Side-chain swaps in a nanobody against an HpcH/HpaI aldolase

The target was an HpcH/HpaI aldolase from Actinomycetes, possibly a single domain of the full protein. The site was a patch of helices, loops and a bit of strand, where charged side chains mixed with small and hydrophobic ones.

Target sequence: MRKPAADTLRVSNTVLDVLKRGDVATALSIRLVRTPEIVLLARSAGFDAVFVDLEHSTITDDATSQINMTALAAGITPLIHVRSAYAETIGAGLDGGALGIIVPHVDSVEDAEAAVKAARYAPRGERGISSALPFFDFRAVQPEAATAAVDAATLVIAMVESQTALDRIDEIAAVDGVDVLLVGANDLTADIGVPGHHGSPEAWAAYRRVIGAAEAAGKFAGIGGVPIEGGVLREVIQAGMRFVSAGPEIRHLGRAVTAWNHEVRSAM

The starting binder was a 115-residue nanobody: EVQLVESGGGLVQTGDSLRLSCAASGSKFDRFTMAWFRQAPGKQRELVARVAPSGGAVYADFAKVRFTISRDTAKQTVYLQMSSLRPEDTAVYYCAVIILRDKYWGQGTQVTVSS

Folding the sequences together gives this model.
Amino acid sequence: MRKPAADTLRVSNTVLDVLKRGDVATALSIRLVRTPEIVLLARSAGFDAVFVDLEHSTITDDATSQINMTALAAGITPLIHVRSAYAETIGAGLDGGALGIIVPHVDSVEDAEAAVKAARYAPRGERGISSALPFFDFRAVQPEAATAAVDAATLVIAMVESQTALDRIDEIAAVDGVDVLLVGANDLTADIGVPGHHGSPEAWAAYRRVIGAAEAAGKFAGIGGVPIEGGVLREVIQAGMRFVSAGPEIRHLGRAVTAWNHEVRSAM
Amino acid sequence: EVQLVESGGGLVQTGDSLRLSCAASGSKFDRFTMAWFRQAPGKQRELVARVAPSGGAVYADFAKVRFTISRDTAKQTVYLQMSSLRPEDTAVYYCAVIILRDKYWGQGTQVTVSS
Repeated sequence: MRKPAADTLRVSNTVLDVLKRGDVATALSIRLVRTPEIVLLARSAGFDAVFVDLEHSTITDDATSQINMTALAAGITPLIHVRSAYAETIGAGLDGGALGIIVPHVDSVEDAEAAVKAARYAPRGERGISSALPFFDFRAVQPEAATAAVDAATLVIAMVESQTALDRIDEIAAVDGVDVLLVGANDLTADIGVPGHHGSPEAWAAYRRVIGAAEAAGKFAGIGGVPIEGGVLREVIQAGMRFVSAGPEIRHLGRAVTAWNHEVRSAM
Repeated sequence: EVQLVESGGGLVQTGDSLRLSCAASGSKFDRFTMAWFRQAPGKQRELVARVAPSGGAVYADFAKVRFTISRDTAKQTVYLQMSSLRPEDTAVYYCAVIILRDKYWGQGTQVTVSS
């Protein structure tokens, strides 16, 4: 088959659909579970995305691809949290089923441009073309149609987690091909001198700065690392955060089993 | 689905003021950046101003002093107040919603400024 019968080839991305409706997209980070069943759990919990955290785990590319291909079949957006904008493995992760990258420590226009270069096809970037992609069930598809469809469905998410990034946030937000500015609240609060104080005036100034920059560029802001307790998470969503990470599955599992065990032992 | 309807264009004289309106329909317009663009005959469509959901505005250099963009969330309407109009402001003015790299356009309203 040289060309689809339909006039427009499309790859679905649930996160893009949610964001384009003006709603909040939610994501679950994966640091420990190396098998695809985590995707089914995330779906039943109502998440829009999962992302394998390659920066803070030892999860292999093979396990990542199996998780991501399962997410595609389940209608959940698979992303990868890469090690840097310059990681040589980004292309393989995307071709293995990821519909976007989350890039840590984006401190400059150069870092943001490197992320776009790695994730997007020519002429917008330098992503290599593959003749067999999971988005099309590995069928042969006309390359121009395939690259256009995949590029339109691929998210580039730049993490903002330093004062250096905040000082340059307007120009980072303006980089063509970046879609989301994602606050990494734990690293950001540490870097600005208020580690873990997610509700402090300093943290709020940073959140408002990132939201403002994203909105001015017609893009989206997001946040991860803010606990659900204390009301800060609700408030940042009300302020304009649209892509929200629940953090890693291991933290939620650990909290739940600890609470259960404490409750049982307290019954005596 | 998004529909944008511009109004308020017309023929005016140099030095006059004019207020353009853009009524938006569809869900959650209050959550996106809205903008005005213009296209003079034989020229490319260019940004005039944009306004964020929070109300922050950005203007093209030619518009910074003479034009004001605003939005009324309750009415789902975006305004462009133009003052001290000049013949070079003659153009079709378009309302837009900006979502990432995509722009969603209205039909446009003609503004003509005579000498």

Numbering runs sequentially along each chain rather than by an antibody scheme, and a "position" always belongs to the binder, whose recognition loops are CDR1, CDR2 and CDR3. All structures and outcomes here were computed, and none was measured. Each mutant was built on the running best and compared with it.

The first mutant swapped L to S at position 100, in CDR3, and was predicted to lower binding. Leucine had packed against the target's D179, K219 and F220. Serine kept the backbone hydrogen bond to G218 and the contact with F220, and it hydrogen-bonded to D179, but it no longer packed on K219. The binder's R101 also gained hydrogen bonds to the target backbone at D151 and T154. These polar gains apparently could not replace leucine's nonpolar surface, and the swap was dropped.

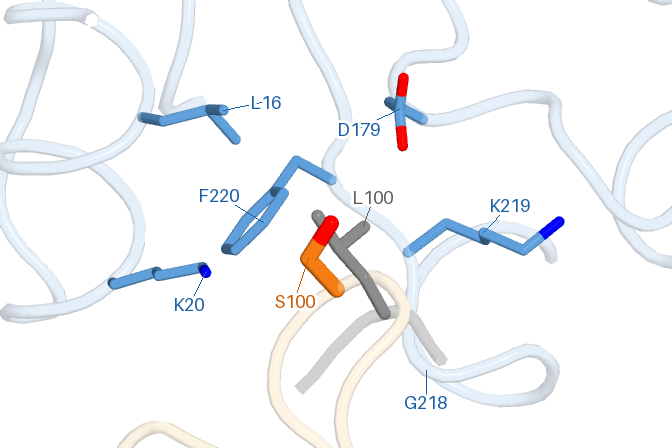
L to S at position 100, with the old side chain in gray, the new one in orange, and target residues including D179, K219 and F220 in blue. Here and below, any dashes link polar atoms that lie close in one sampled model; some don't hold up in repeat predictions, and the text doesn't count them.

Taken alone, R to G at position 31, in CDR1, was expected to make the nanobody bind less tightly than the running best. Arginine had formed a salt bridge with the target's D23 while packing on G22 and hydrogen-bonding to its backbone, though it also lay near the like-charged R242. The mutant could not be placed reliably on the target, so the lost salt bridge was only a plausible cause. Arginine stayed.

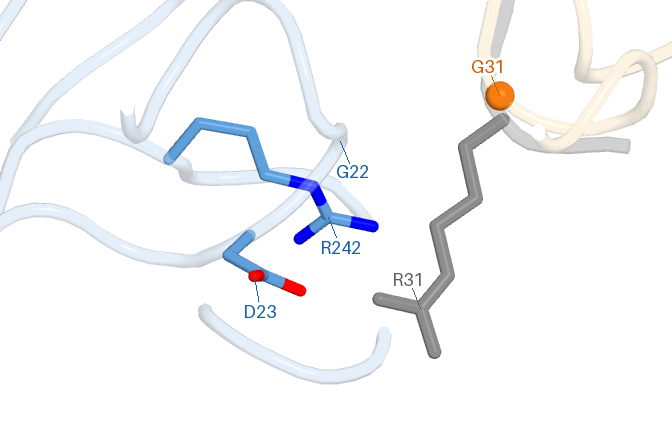
R to G at position 31, beside target G22, D23 and R242.

Carrying K to R at position 28, also in CDR1, the modelled complex appeared about as stable as the running best. Both side chains are long and positive, and both formed a salt bridge with the target's D23. Arginine added some packing on G22 to no evident benefit, so lysine was retained.

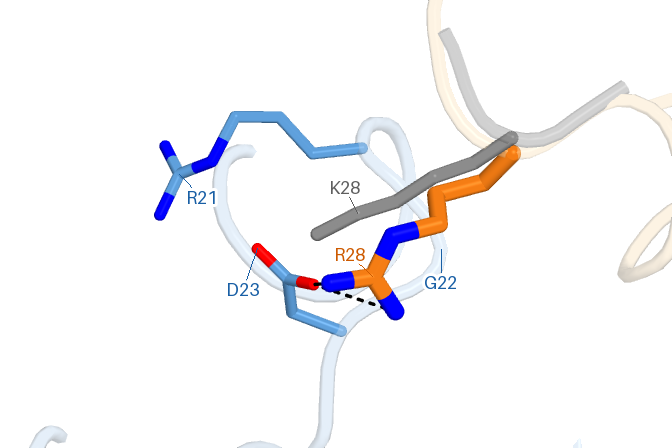
K to R at position 28, near target R21, G22 and D23.

For R to M at position 50, in CDR2, the predicted effect on binding was favorable. Arginine had hydrogen-bonded to the backbone of the target's A216, whereas methionine only grazed A216, A217 and G218. This helix end offers small, uncharged residues, so the gain may have come from no longer having to strip water from a charge that had no acidic partner there. This mutant became the running best.

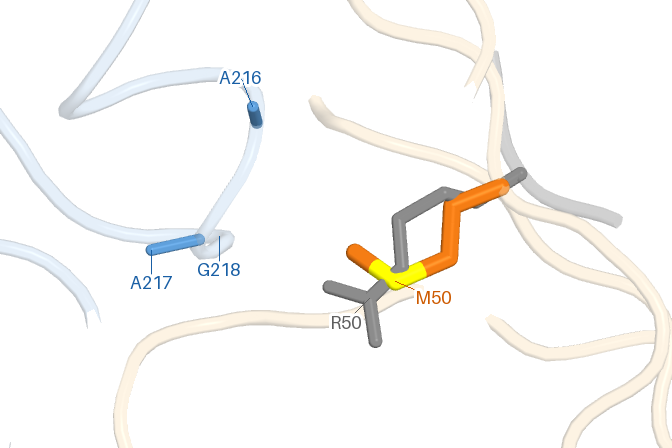
R to M at position 50, facing target A216, A217 and G218.

The next mutant combined R to P at position 31 with I to F at position 99, in CDR3, and its predicted binding fell sharply. Arginine had engaged the target's G22 and D23, and isoleucine had packed on K20 and F220. No dependable arrangement emerged for the mutant. Proline removes a charge and constrains the backbone, while phenylalanine needs more room than isoleucine, but the blame could not be divided. Neither swap was kept.

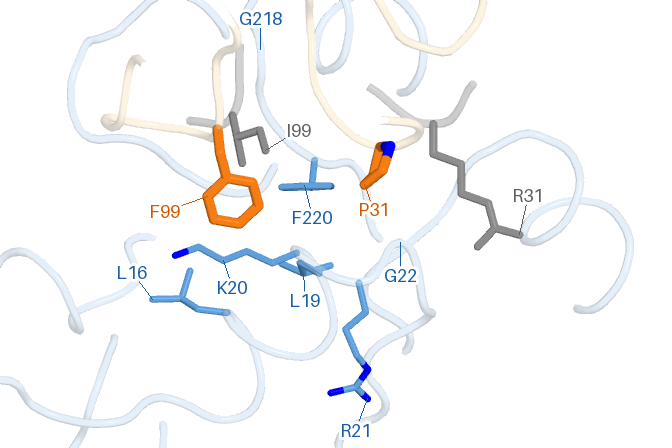
R to P at position 31 and I to F at position 99, with target residues including K20, G22 and F220.

Taken together, M to F at position 50 and R to W at position 101, in CDR3, were expected to give far weaker binding than the running best. Methionine had lain lightly against the target's helix end. Arginine had formed a salt bridge with the target's D179 and packed on R124, despite sharing a charge with R124 and nearby R120. The mutant's placement was too uncertain to interpret. Either bulky ring, or the loss of the salt bridge, could have been responsible, and both swaps were discarded.

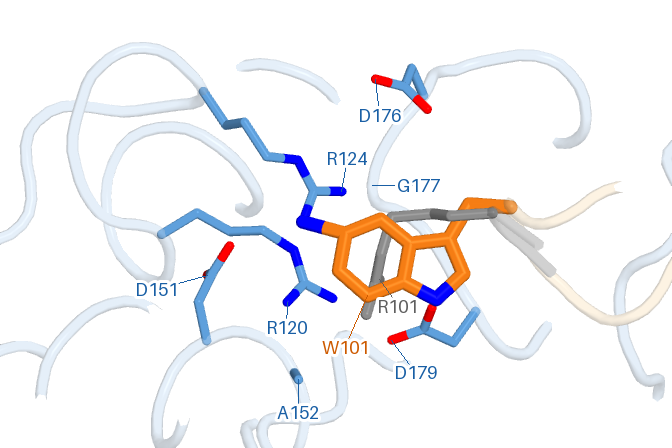
R to W at position 101, among target residues including R120, R124 and D179.

With F to L at position 32, in CDR1, the computed complex appeared much less stable than the running best. Phenylalanine had spread across the target's K20, R21, G22 and F220, but leucine reached only G22. The binder's neighboring R31 and T33 also lost their hydrogen bonds to the backbones of target G22 and E215. The broad ring probably both covered this surface and held the loop in place, which a smaller hydrophobic side chain could not do. Phenylalanine remained.

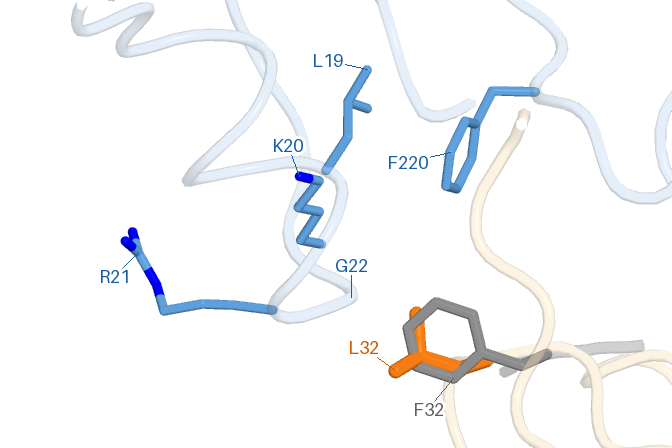
F to L at position 32, against target K20, R21, G22 and F220.

Pairing A to G at position 52 with G to S at position 56, both in CDR2, was favorable for predicted binding. Alanine had packed on the target's E215, which glycine scarcely reached. At position 56, glycine had made no consistent contact, while serine packed on the target's G212. The binder's T33 gained packing on E215 and G218, and its R31 no longer sat near the target's R242. The loop may have settled more comfortably along the helix, though neither swap could be credited separately. Both entered the running best.

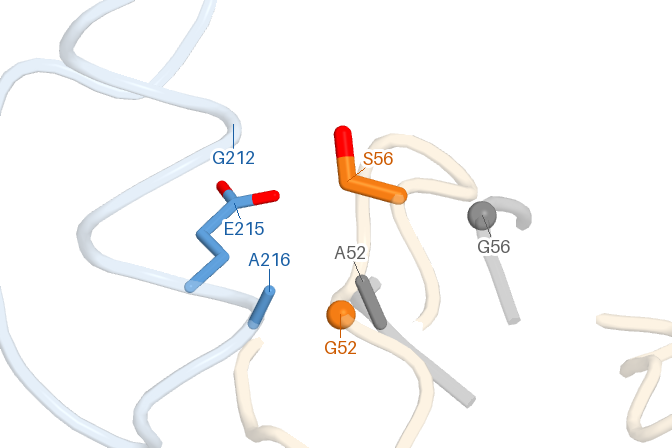
A to G at position 52 and G to S at position 56, along target G212, E215 and A216.

On this new background, R to G at position 31 again lowered predicted binding. Arginine had held the target's D23 through a salt bridge and G22 through packing and a hydrogen bond, and glycine kept no lasting contact at all. This supported the inference that the position needed a long, positive side chain to reach that acidic loop. The swap was left out.

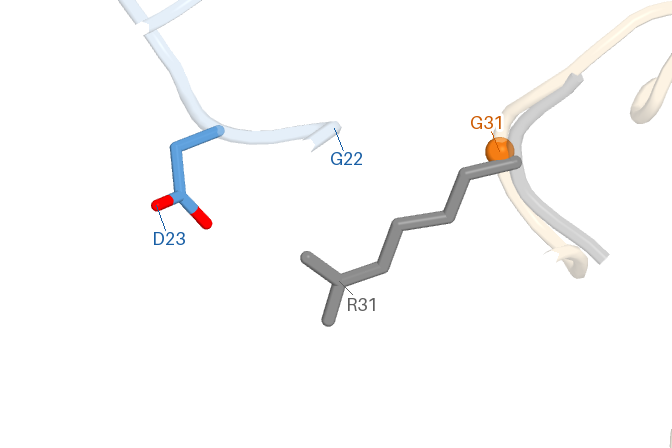
R to G at position 31, next to target G22 and D23.

By itself, K to R at position 28 was expected to bind about as tightly as the running best. Lysine was now hydrogen-bonding to the backbone of the target's R21 as well as pairing with D23. Arginine kept only the salt bridge, which suggested that the hydrogen bond was worth little. The running best was unchanged.

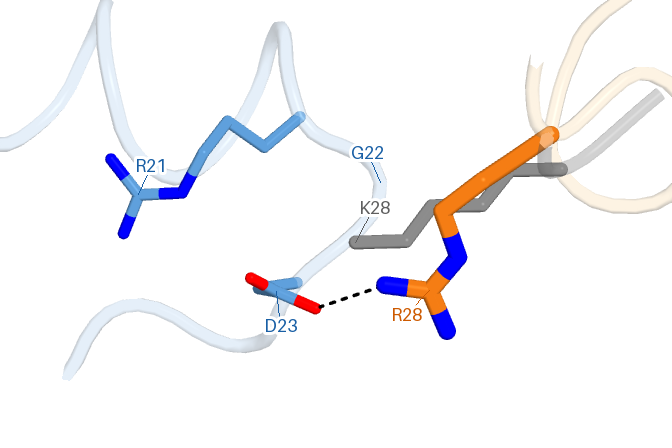
K to R at position 28, alongside target R21, G22 and D23.

Carrying F to I at position 32 and L to F at position 100, the modelled complex appeared far less stable than the running best. Isoleucine held none of the old ring's contacts with the target's K20, R21, G22 and F220. The new phenylalanine packed on L16, K20, D179 and F220 but lacked leucine's contact with K219 and its backbone hydrogen bond to G218. The whole nanobody shifted, with its R101 finding the target backbone at A152 and T154 while its K28, R31 and T33 each gave up an interaction. Losing the ring at position 32 had been costly before, but the swap at position 100 might also have contributed. Neither was carried forward.

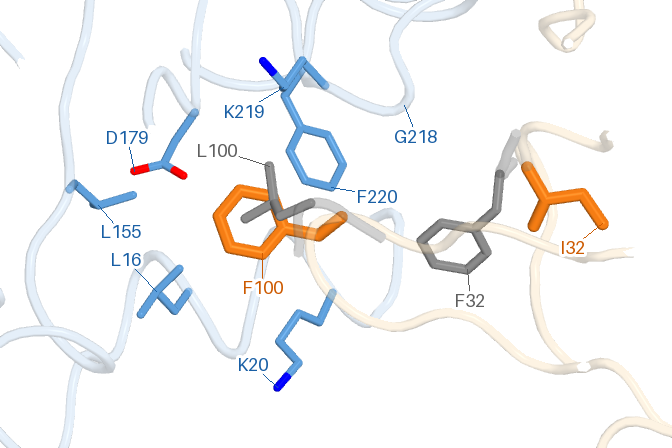
F to I at position 32 and L to F at position 100, with target residues including L16, K20, G218 and F220.

For T to I at position 33, in CDR1, the computed effect on binding was unfavorable. Both residues packed on the target's E215 and G218, but isoleucine, which has no hydroxyl, lost the hydrogen bond to the E215 backbone. Elsewhere, the binder's F32 came away from target F220, and its S56 left G212 to hydrogen-bond with E215. New packing of binder M50 on A216 did not compensate. A small hydrogen-bonding side chain seemed the better fit, and threonine stayed.

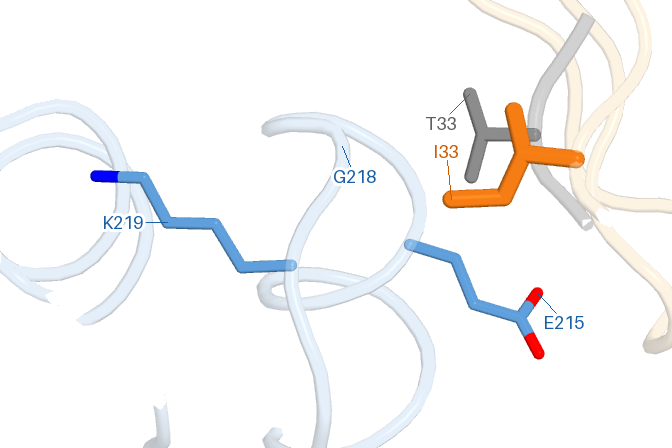
T to I at position 33, beside target E215, G218 and K219.

Here M to R at position 50, a return to the starting residue, lowered predicted binding. Methionine had by now packed on the target's A217. Arginine packed on A216 and hydrogen-bonded to the backbones of both alanines, while the binder's T33 lost its packing on E215. The comparison had now favored methionine in both directions, suggesting that those hydrogen bonds did not repay the cost of bringing a charge to this spot. Methionine was kept.

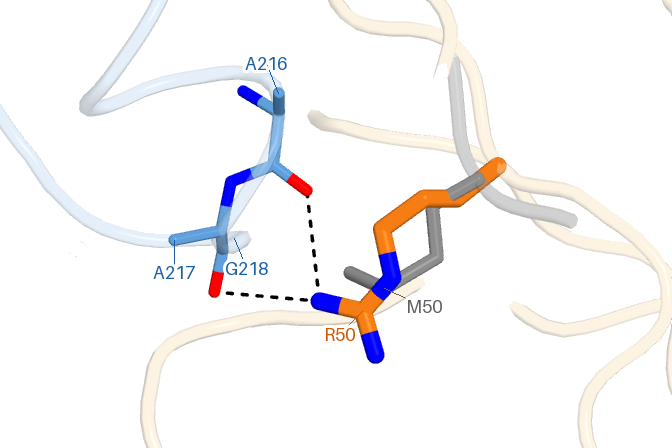
M to R at position 50, opposite target A216, A217 and G218.

Taken alone, S to R at position 54, in CDR2, was predicted to bind more tightly than the running best. Serine had hydrogen-bonded to the target's E215. Arginine formed a salt bridge with E215, packed on it and on A239, and hydrogen-bonded to the A239 backbone. The binder's R31 gained a hydrogen bond to the backbone of target R21, although K28 lost its salt bridge to D23 and T33 its packing on E215. Unlike arginine at position 50, this one had an acidic partner, which probably helped outweigh its closeness to the target's R242. It joined the running best.

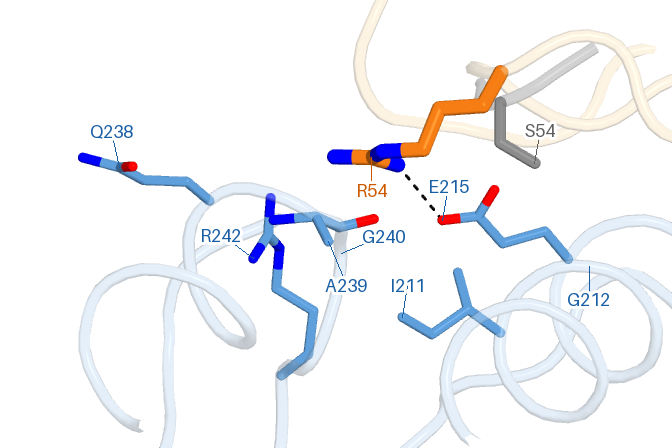
S to R at position 54, with target residues including E215, A239 and R242.

With K to R at position 28 and A to T at position 57, in CDR2, the computed complex appeared roughly as stable as the running best. Lysine had only brushed the target's R21, and arginine hydrogen-bonded to its backbone. Alanine and threonine alike made slight contact with the target's A216, on which the binder's S56 now packed. Both positions seemed to lie at the edge of the interface, and neither swap was adopted.

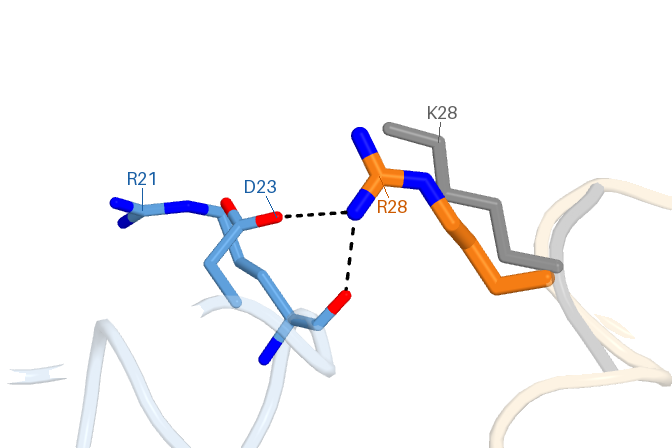
K to R at position 28, close to target R21 and D23.

The effect of S to I at position 56 was strongly unfavorable for predicted binding. Serine had packed on the target's G212, yet the larger isoleucine hardly met it. The binder's I99 lost its packing on target F220, its K28 came near the like-charged R21, and its M50 gained packing on A216. A bulky, branched side chain may have disturbed the seating against the helix, although these contact changes did not fully explain so large a drop. Serine remained.

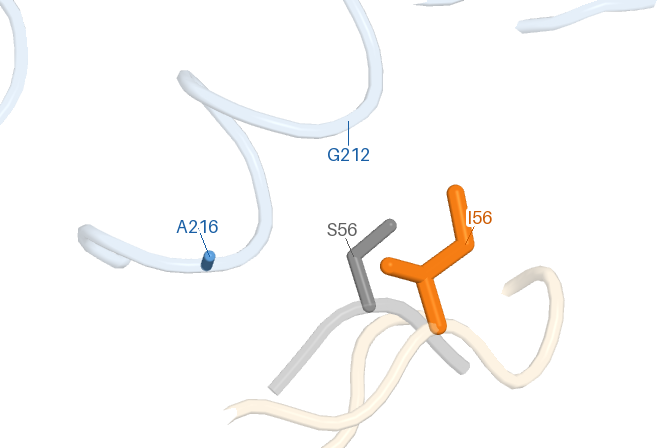
S to I at position 56, near target G212 and A216.

Here K to R at position 28, on its own, kept predicted binding about steady. Where lysine had just grazed the target's R21, arginine packed on it, hydrogen-bonded to its backbone and restored the salt bridge to D23. It also put a positive charge beside R21, which may have offset those gains. As before, the two basic residues were interchangeable, and lysine stayed.

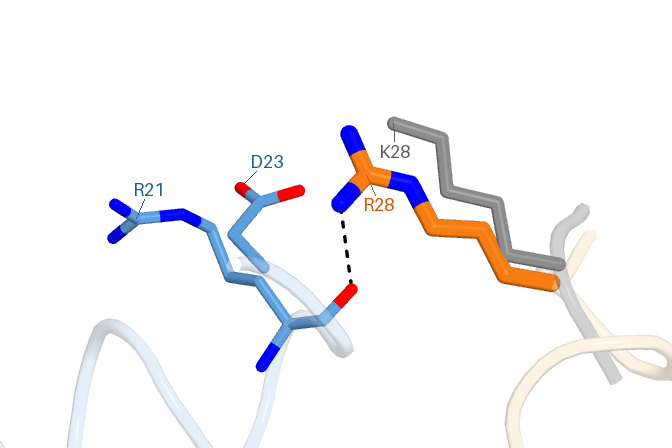
K to R at position 28, shown with target R21 and D23.

The best design overall was therefore the one that carried R to M at position 50, A to G at position 52, S to R at position 54 and G to S at position 56, all in CDR2. It was predicted to bind far better than the starting nanobody, and its interface was modelled with confidence.

Final sequence: EVQLVESGGGLVQTGDSLRLSCAASGSKFDRFTMAWFRQAPGKQRELVAMVGPRGSAVYADFAKVRFTISRDTAKQTVYLQMSSLRPEDTAVYYCAVIILRDKYWGQGTQVTVSS

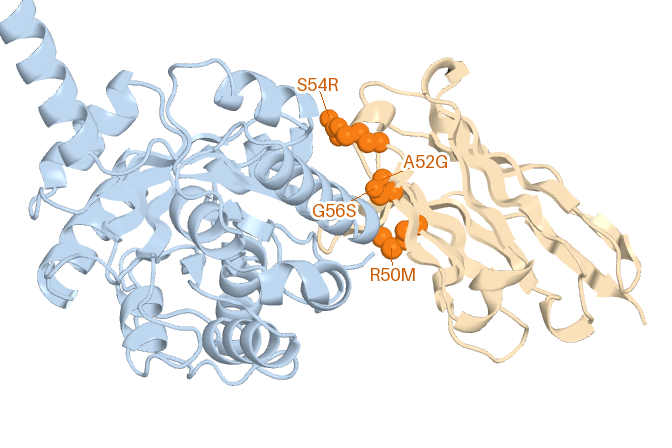
The whole final complex, with the target in pale blue, the binder in pale orange and the side chains that differ from the start as orange spheres.

For this target, the predictions favored a CDR1 with arginine at position 31 to reach target D23, phenylalanine at 32 to cover K20 through G22, and threonine at 33 to hydrogen-bond with the E215 backbone. In CDR2 they favored uncharged methionine at 50 against target A217, arginine at 54 to pair with E215, and glycine at 52 together with a small serine at 56 against G212. In CDR3 they favored leucine at 100, lying on target K219 and F220. The binder's I99 on F220, R101 paired with D179 and D102 paired with K20 completed that side of the interface, though none was tested alone. Position 28 accepted either lysine or arginine.

The predictions argued against shrinking the side chains at positions 31, 32 and 100, putting isoleucine at 33 or 56, and placing arginine at 50. The paired swaps that introduced new aromatic rings also fared badly, without showing which swap was responsible. Extra hydrogen bonds alone were a poor guide, and the favored design kept its nonpolar packing while bringing positive charges to the target's acidic side chains.